Nanobody substitutions against ribosomal protein uL18

The target is large ribosomal subunit protein uL18 from Candidatus Berkelbacteria: MYQVPNRTTKRLARVRRIRAKLQGTAMRPRLSVHRSLTTLSAQLINDELGQTILAADSRGLTGKPVEKATLLGKKLADLAKTAGVAQIVFDRRGYKYHGQISSLATALRANGLEF

The starting binder is a 126-residue nanobody (VHH): QVQLVESGGGLVQAGDSLRLSCAASGRTSSLVLVAWFRQAPGKEREFVAAIFLLTGKTYYADSVRGRFTISKDNAKNTVNLRMNSLKSEDTAIYYCAAIEKPRSTELDRRENYDYWGQGTQVTVSS

Predicted complex (target, then binder):
């Protein structure tokens, strides 16, 4: 009996694996990044409970956008560690990994978060 | 808006135990941290203990470490303070407080808290 190769099934399996890697838990929550014209923000999310653990943004921080991203990364890392979080899943939400996004990620790692 | 209501205060003798409860109502899903503060007569309000609601991480003032335990009761949706080996120095009004948006890692600063209860009296006689 001939069976047609199932390319759709292989693609769906790959999509499910990617999404599973981005799912956050209480022990390893997902840091989801958002960028607007004037503000960089992020949320630390427990996807198992559908709840935000903490959030912060670049409002009130000073400097150029990349400098604000570095300060935001330090702020988020310090808050996360105080809340008992050491490991995260970094979700850049399709933004390219440079500029503000890479500066944020570098600062998060430099301040002790693992991802 | 969030309202916090403390309960469980009273008059006890030194060496006794008490359990305080903090019930939150309103938009409580936005709360990140709940803490207890206390204010003795003639003194400033001081930090006692805190718990992060989603991670369970706890913090204590040195004066109460080992005697007091802060915990979350998910079934009753309360934050409790179990106070063992009470001393006359523990006499105070005990306040529940909560943070919605953390601004600092300094959990012992009352200025960082968004909501406050009205307090419950604990009196420890010698």
């Amino acid at each position: 009996m001939y069976q047609v190769p199932n390319r759709t099934t292989k693609r769906l399996a790959r999509v499910r694996r990617i999404r599973a890697k981005l799912q956050g838990t209480a022990m390893r929550p997902r840091l989801s990044v958002h960028r607007s014209l004037t503000t960089l923000s992020a949320q630390l999310i427990n996807d198992e409970l559908g709840q935000t653990i903490l959030a912060a943004d670049s409002r009130g921080l000073t400097g150029k956008p990349v400098e604000k991203a570095t300060l935001l990364g330090k702020k988020l890392a310090d808050l996360a560690k105080t809340a008992g979080v050491a490991q995260i899943v970094f979700d850049r939400r399709g933004y390219k990994y440079h500029g503000q996004i890479s500066s944020l990620a570098t600062a998060l790692r430099a301040n002790g978060l693992e991802f | 808006q969030v309202q916090l209501v403390e309960s469980g205060g009273g008059l006890v003798q030194a060496g006794d135990s008490l359990r305080l409860s903090c019930a939150a109502s309103g938009r409580t899903s936005s709360l990140v941290l709940v803490a207890w503060f206390r204010q003795a007569p003639g003194k400033e309000r001081e930090f006692v203990a805190a718990i992060f609601l989603l991670t369970g991480k706890t913090y204590y003032a040195d004066s109460v470490r080992g005697r007091f335990t802060i915990s979350k009761d998910n079934a009753k949706n309360t934050v409790n303070l179990r106070m063992n080996s009470l001393k006359s120095e523990d006499t105070a009004i005990y306040y529940c407080a909560a943070i919605e948006k953390p601004r600092s890692t300094e959990l012992d600063r009352r200025e960082n808290y968004d909501y406050w209860g009205q307090g419950t009296q604990v009196t420890v006689s010698s």

The starting site spans a target strand carrying Q51 and I53, a helix carrying D78, T82 and A83, and the loop residue G84. The nanobody's CDR2 reaches across strand and helix, while CDR3 rests on the helix. Numbering runs sequentially along each chain, with no antibody scheme. All structures and binding changes here come from a computational model judging predicted interfaces, and none is measured. Each mutant is made from the best design so far, which I call the working design, and compared with it.

1. F52->L replaces a CDR2 aromatic ring that lies against target T82 and A83. This substitution is predicted to weaken binding greatly, so F52 stays. The model finds no reliable placement for the mutant, leaving no new contacts to read. My inference is that the starting interface has too little support elsewhere to tolerate losing the ring.

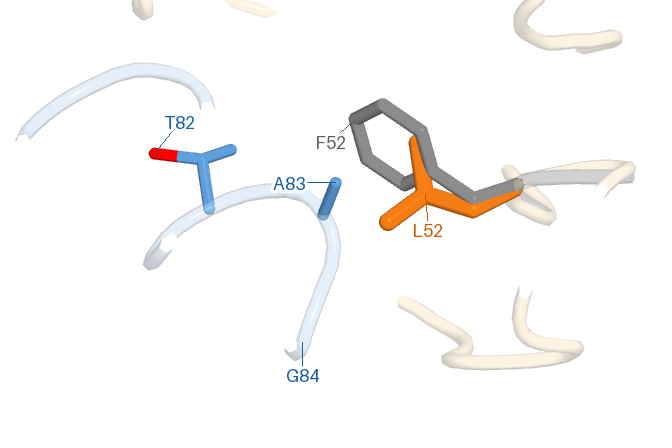
F52->L overlaid on the earlier pose near target T82, A83 and G84, with the old side chain gray, the new one orange and target residues blue. Each close-up shows one of several predicted models, with close polar atoms joined by dashes; the discussion ignores those that don't recur across predictions.

2. R103->Y changes a CDR3 arginine that has no consistent contact with the target. In the modelled complex, the mutant binds far less favorably than the working design, and it is dropped. Its pose is uncertain, and the contacts don't explain why this position should matter so much.

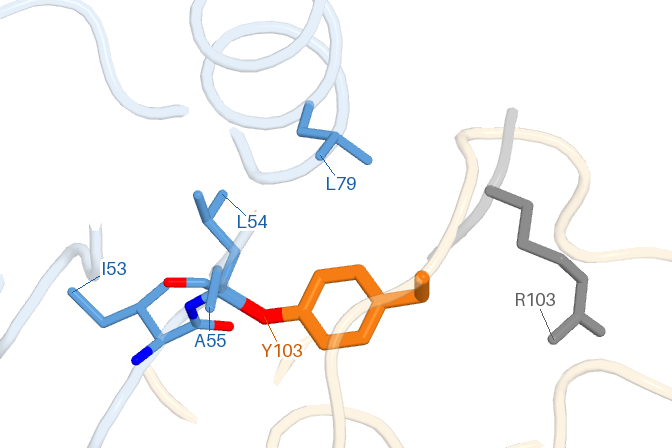
R103->Y beside target I53, L54, A55 and L79.

3. L54->R puts a charge in the binder's CDR2, where leucine rests on target Q51 and I53. It seems to diminish predicted affinity sharply, so the leucine stays. No dependable pose emerges. A long, charged side chain is plausibly a poor partner for the nonpolar surface of target I53.

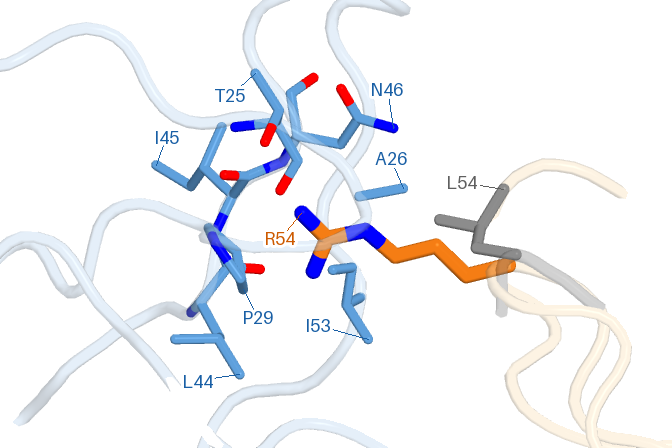
Binder L54->R overlaid on the earlier pose near target A26, N46 and I53.

4. K101->V/R110->L swaps two positively charged CDR3 residues, neither in steady contact with the target, for hydrophobic ones. My read on the prediction: probably a large gain in affinity, and this becomes the working design. V101 now sits against target T52 and L54, while L110 makes no lasting contact. CDR1 also joins in: the backbones of S29 and L31 hydrogen-bond to target Q51, and V32 packs against it, although binder L54 loses its own Q51 contact. Valine suits a strand surface and is the more obvious contributor, but the substitutions came together, so neither can take the credit alone.

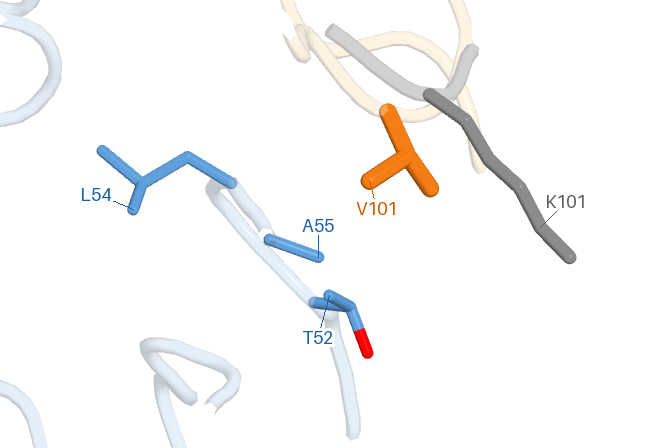
K101->V near target T52, L54 and A55, with the old binder overlaid on the new pose.

5. R103->Y is tried on this new background, where the arginine grazes target A55, A56, K75 and L79. The prediction is probably a neutral change, so R103 stays. The tyrosine settles against target A55 with no evident benefit. The same substitution was very costly in mutant 2, which suggests that a better anchored interface can absorb changes the starting one cannot.

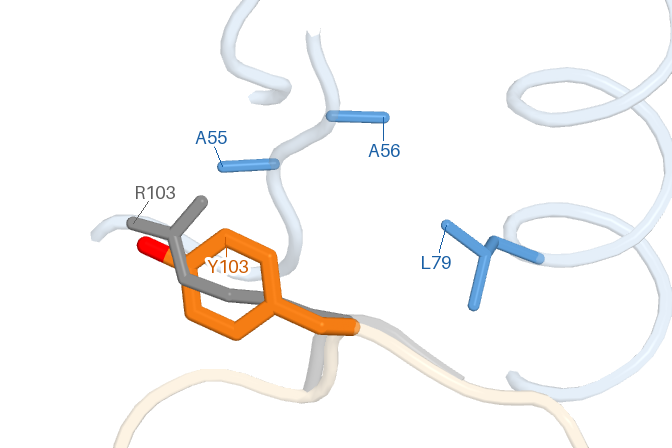
R103->Y beside target A55, A56 and L79.

6. S104->Q lengthens a CDR3 residue that only brushes target L79. The substitution strengthens predicted binding and is carried forward. Q104 makes light contact with target K75 and L79, while binder T105 loses its packing against target T82. Glutamine's longer reach toward the helix may help, but such faint contacts don't really explain the gain.

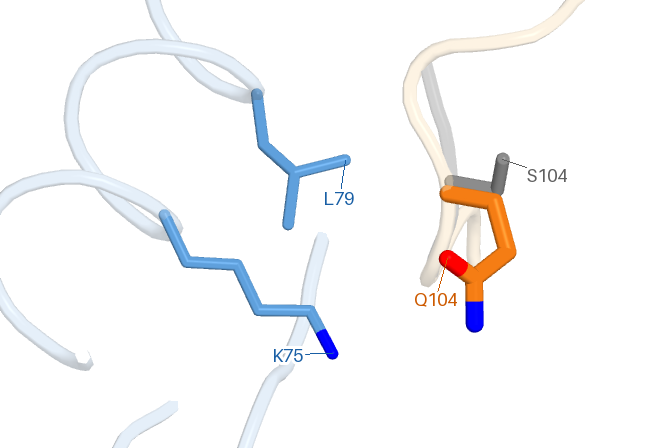
S104->Q beside target K75 and L79.

7. T55->H changes a CDR2 threonine that hydrogen-bonds to the backbone of target A83 and lies against G84. In the model, this mutant binds far less favorably than the working design and is discarded. It cannot be placed with confidence. Threonine probably fits because it offers a hydroxyl at short range where the helix ends, a geometry that a bulkier imidazole ring would struggle to reproduce.

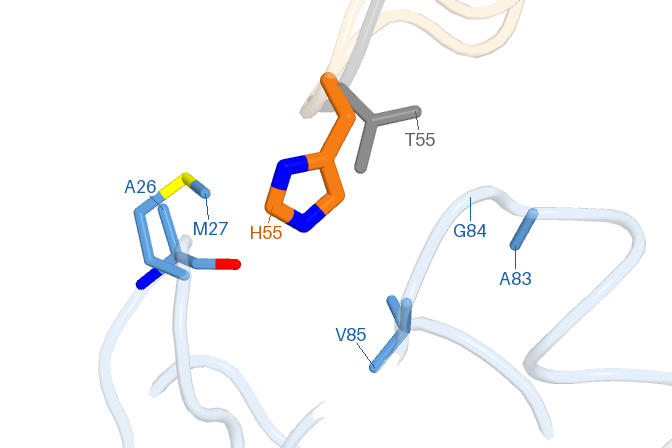
T55->H overlaid on the earlier pose near target A26, A83, G84 and V85.

8. P102->L replaces a CDR3 proline whose backbone hydrogen-bonds to the backbone of target A55. It seems to enhance computed affinity, and it joins the working design. L102 keeps that bond, adds a backbone bond to target I53, and packs against target L54, L79 and T82. Elsewhere, binder K57 gains a hydrogen bond to the target K81 backbone, and R103 loses packing against target A55. Two effects likely combine. Unlike proline, leucine has a backbone NH to offer the target strand, and its side chain can cover the hydrophobic surface between strand and helix.

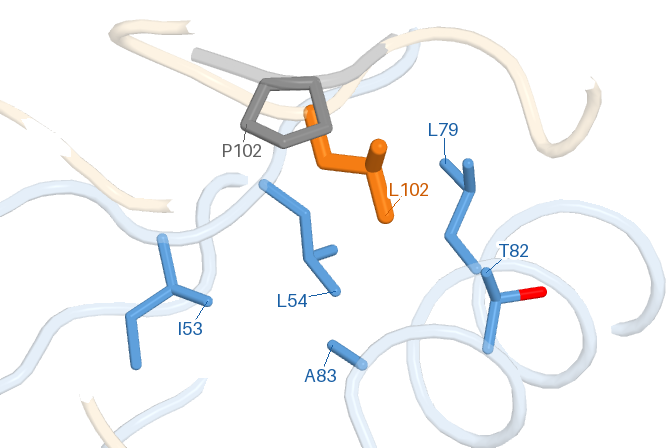
P102->L among target I53, L54, L79, T82 and A83.

9. V32->N/F52->I changes a CDR1 valine touching target Q51 and I53, along with the CDR2 ring on target T82 and A83. My read: probably no real difference in predicted affinity, and neither substitution is kept. N32 retains the packing and hydrogen-bonds to target Q51 and the backbones of T52 and I53. I52 touches only target A83, binder L102 trades target L79 and T82 for A83, and binder K57 loses target G84. The new bonds may offset the lost packing, or may simply repay the cost of taking an amide out of water.

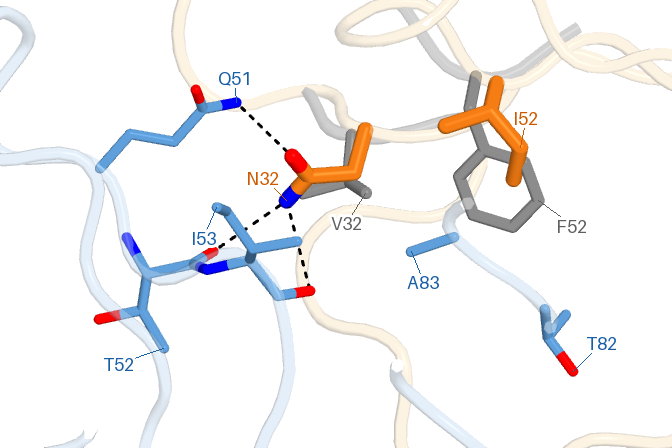
V32->N/F52->I with target Q51, T52, I53, T82 and A83.

10. T105->S removes a methyl group from a CDR3 residue resting on target D78 and L79. The model calls this probably neutral, and T105 stays. Serine only skims target L79 and T82, so the threonine's packing appears to contribute little.

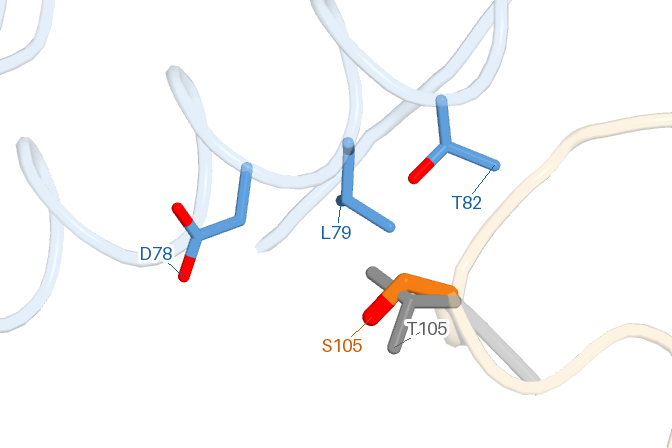
T105->S beside target D78, L79 and T82.

11. L54->Y puts an aromatic ring where the binder's leucine now contacts target A26 and I53. Predicted binding is left about as it is, and the working design is unchanged. Tyrosine keeps target I53 and exchanges A26 for M27 and N46. There seems to be room for a large, uncharged side chain, so arginine's trouble in mutant 3 may have been its charge or the earlier background more than its size.

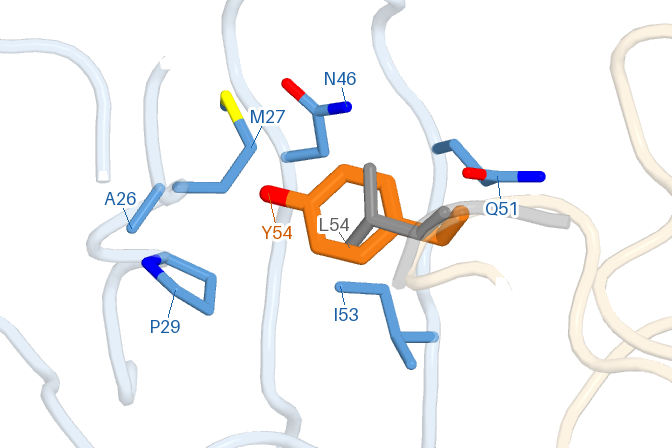
Binder L54->Y near target A26, M27, N46 and I53.

12. F52->V shrinks the residue lying on target T82 and A83. In the modelled complex, the mutant binds about as favorably as the working design, which keeps F52. Valine holds only target A83, and binder L102 again moves its packing from target L79 and T82 to A83. The ring therefore looks dispensable here, despite mutant 1. The added CDR1 and CDR3 contacts may now share the load, though leucine itself is not retested on this background.

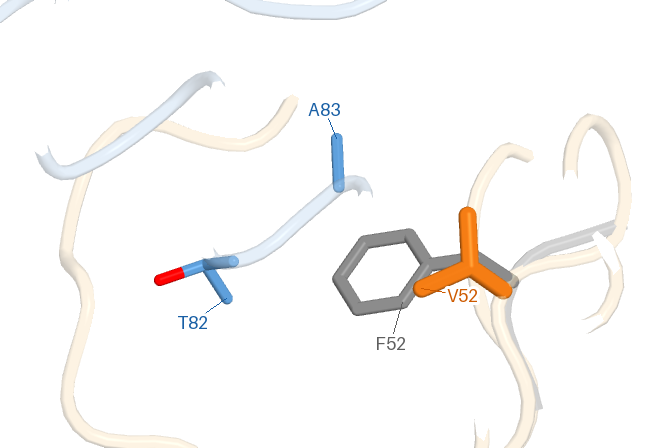
F52->V beside target T82 and A83.

13. L54->V shortens the binder side chain that touches target A26 and I53. It seems to leave predicted affinity intact and is not adopted. Valine keeps target A26 but no longer reaches I53, suggesting that this particular contact is not essential.

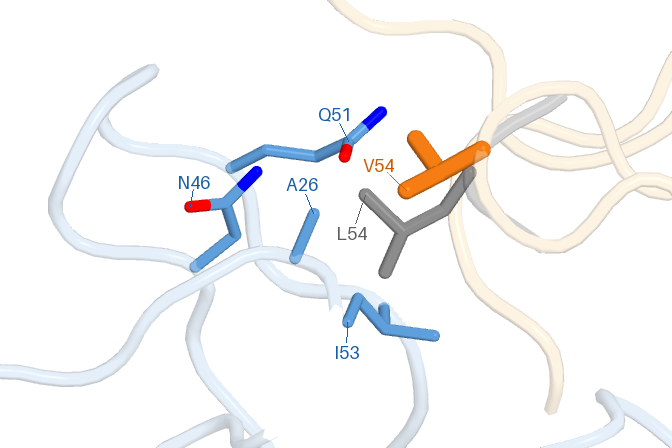
Binder L54->V near target A26, N46, Q51 and I53.

14. L54->I keeps the size of that same leucine on target A26 and I53 but moves its branch point. My read of the model: probably no real difference, so leucine stays. Isoleucine contacts target A26 and Q51. Taken with tyrosine and valine, this points to a position that accepts several uncharged shapes without favoring one.

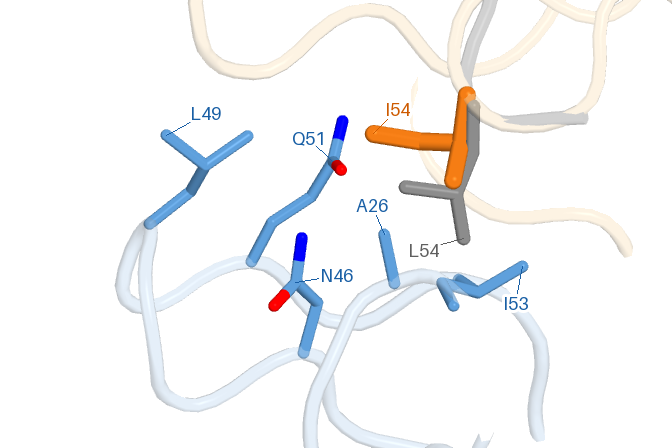
Binder L54->I near target A26, N46, Q51 and I53.

15. V32->L/R103->I enlarges the valine on target Q51 and I53 and replaces the arginine that brushes target A55, K75 and L79. By prediction this is probably a worse binder, and it is set aside. L32 keeps target I53 but loses Q51, and the backbone bond from binder S29 to Q51 disappears too. I103 has only glancing contact with target A55 and L79. I suspect that leucine disturbs the fit of CDR1 around Q51, but the change at position 103 could also be responsible.

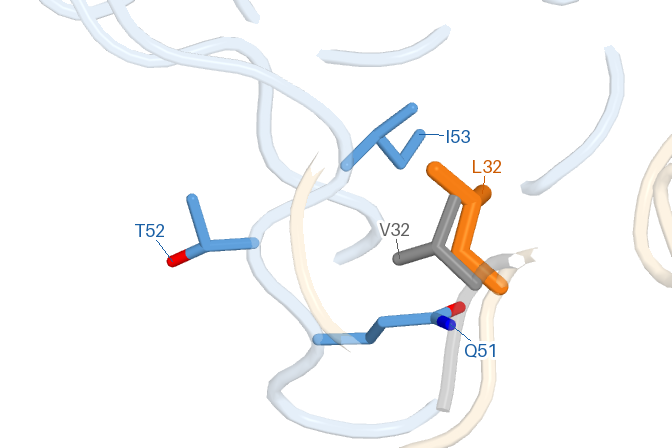
V32->L beside target Q51, T52 and I53.

16. Y59->Q replaces a CDR2 tyrosine that leans on target T82 and hydrogen-bonds to its backbone. The substitution is predicted to leave binding much the same, so Y59 remains. Glutamine makes no steady contact, while binder K57 picks up packing against target T82. That neighbor may compensate, or the tyrosine's contacts may be worth less than they appear.

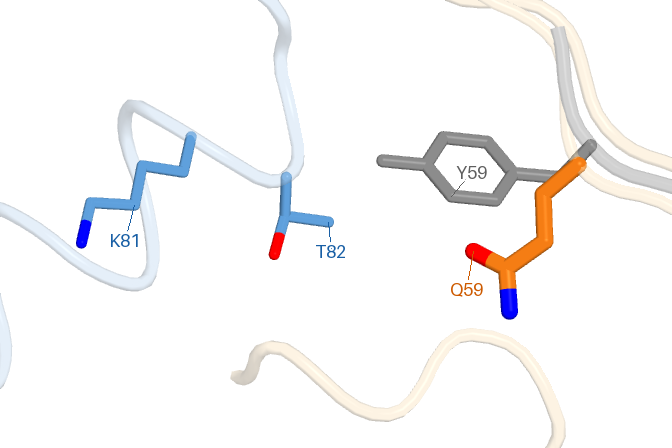
Y59->Q beside target K81 and T82.

The best design overall is mutant 8, which carries K101->V/P102->L/S104->Q/R110->L. It is predicted to bind far better than the starting nanobody, and its interface is modelled with confidence.

Its sequence is: QVQLVESGGGLVQAGDSLRLSCAASGRTSSLVLVAWFRQAPGKEREFVAAIFLLTGKTYYADSVRGRFTISKDNAKNTVNLRMNSLKSEDTAIYYCAAIEVLRQTELDRLENYDYWGQGTQVTVSS

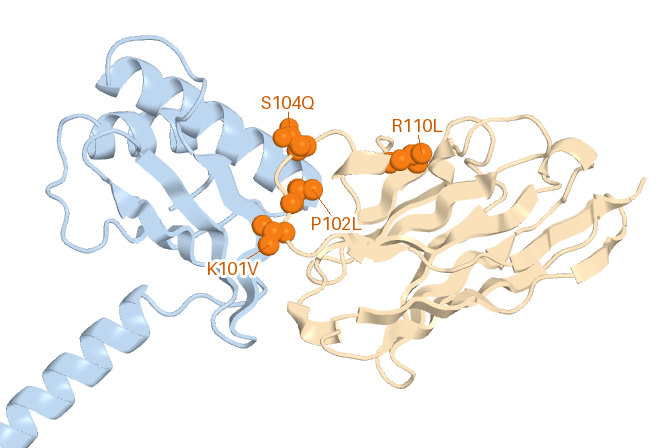
The whole final complex, with the target pale blue, the binder pale orange and side chains that differ from the start as orange spheres.

For this target, the predictions favor a binder that holds the Q51 to A55 strand and the neighboring helix together. In CDR3, that means a compact hydrophobic residue at 101 against target T52 and L54, though valine was only tested alongside L110. At 102 it means a residue like leucine, whose backbone can pair with target I53 and A55 while its side chain reaches target L54, L79 and T82. Glutamine is favored over serine at 104, for unclear reasons.

In CDR1, the predictions favor keeping the S29 and L31 backbones bonded to target Q51, with a modestly sized residue at 32. In CDR2, they favor a small hydrogen-bonding threonine at 55 against target A83 and G84. With the CDR3 substitutions in place, binder position 52 accepts smaller branched hydrophobic residues, 54 accepts several uncharged ones, and 59, 103 and 105 each tolerate a replacement without gain. The model argues against histidine at 55 and against pairing L32 with I103. On the starting interface it also disfavors arginine at binder 54, leucine at 52 and tyrosine at 103, so judge each substitution on the background where you plan to use it.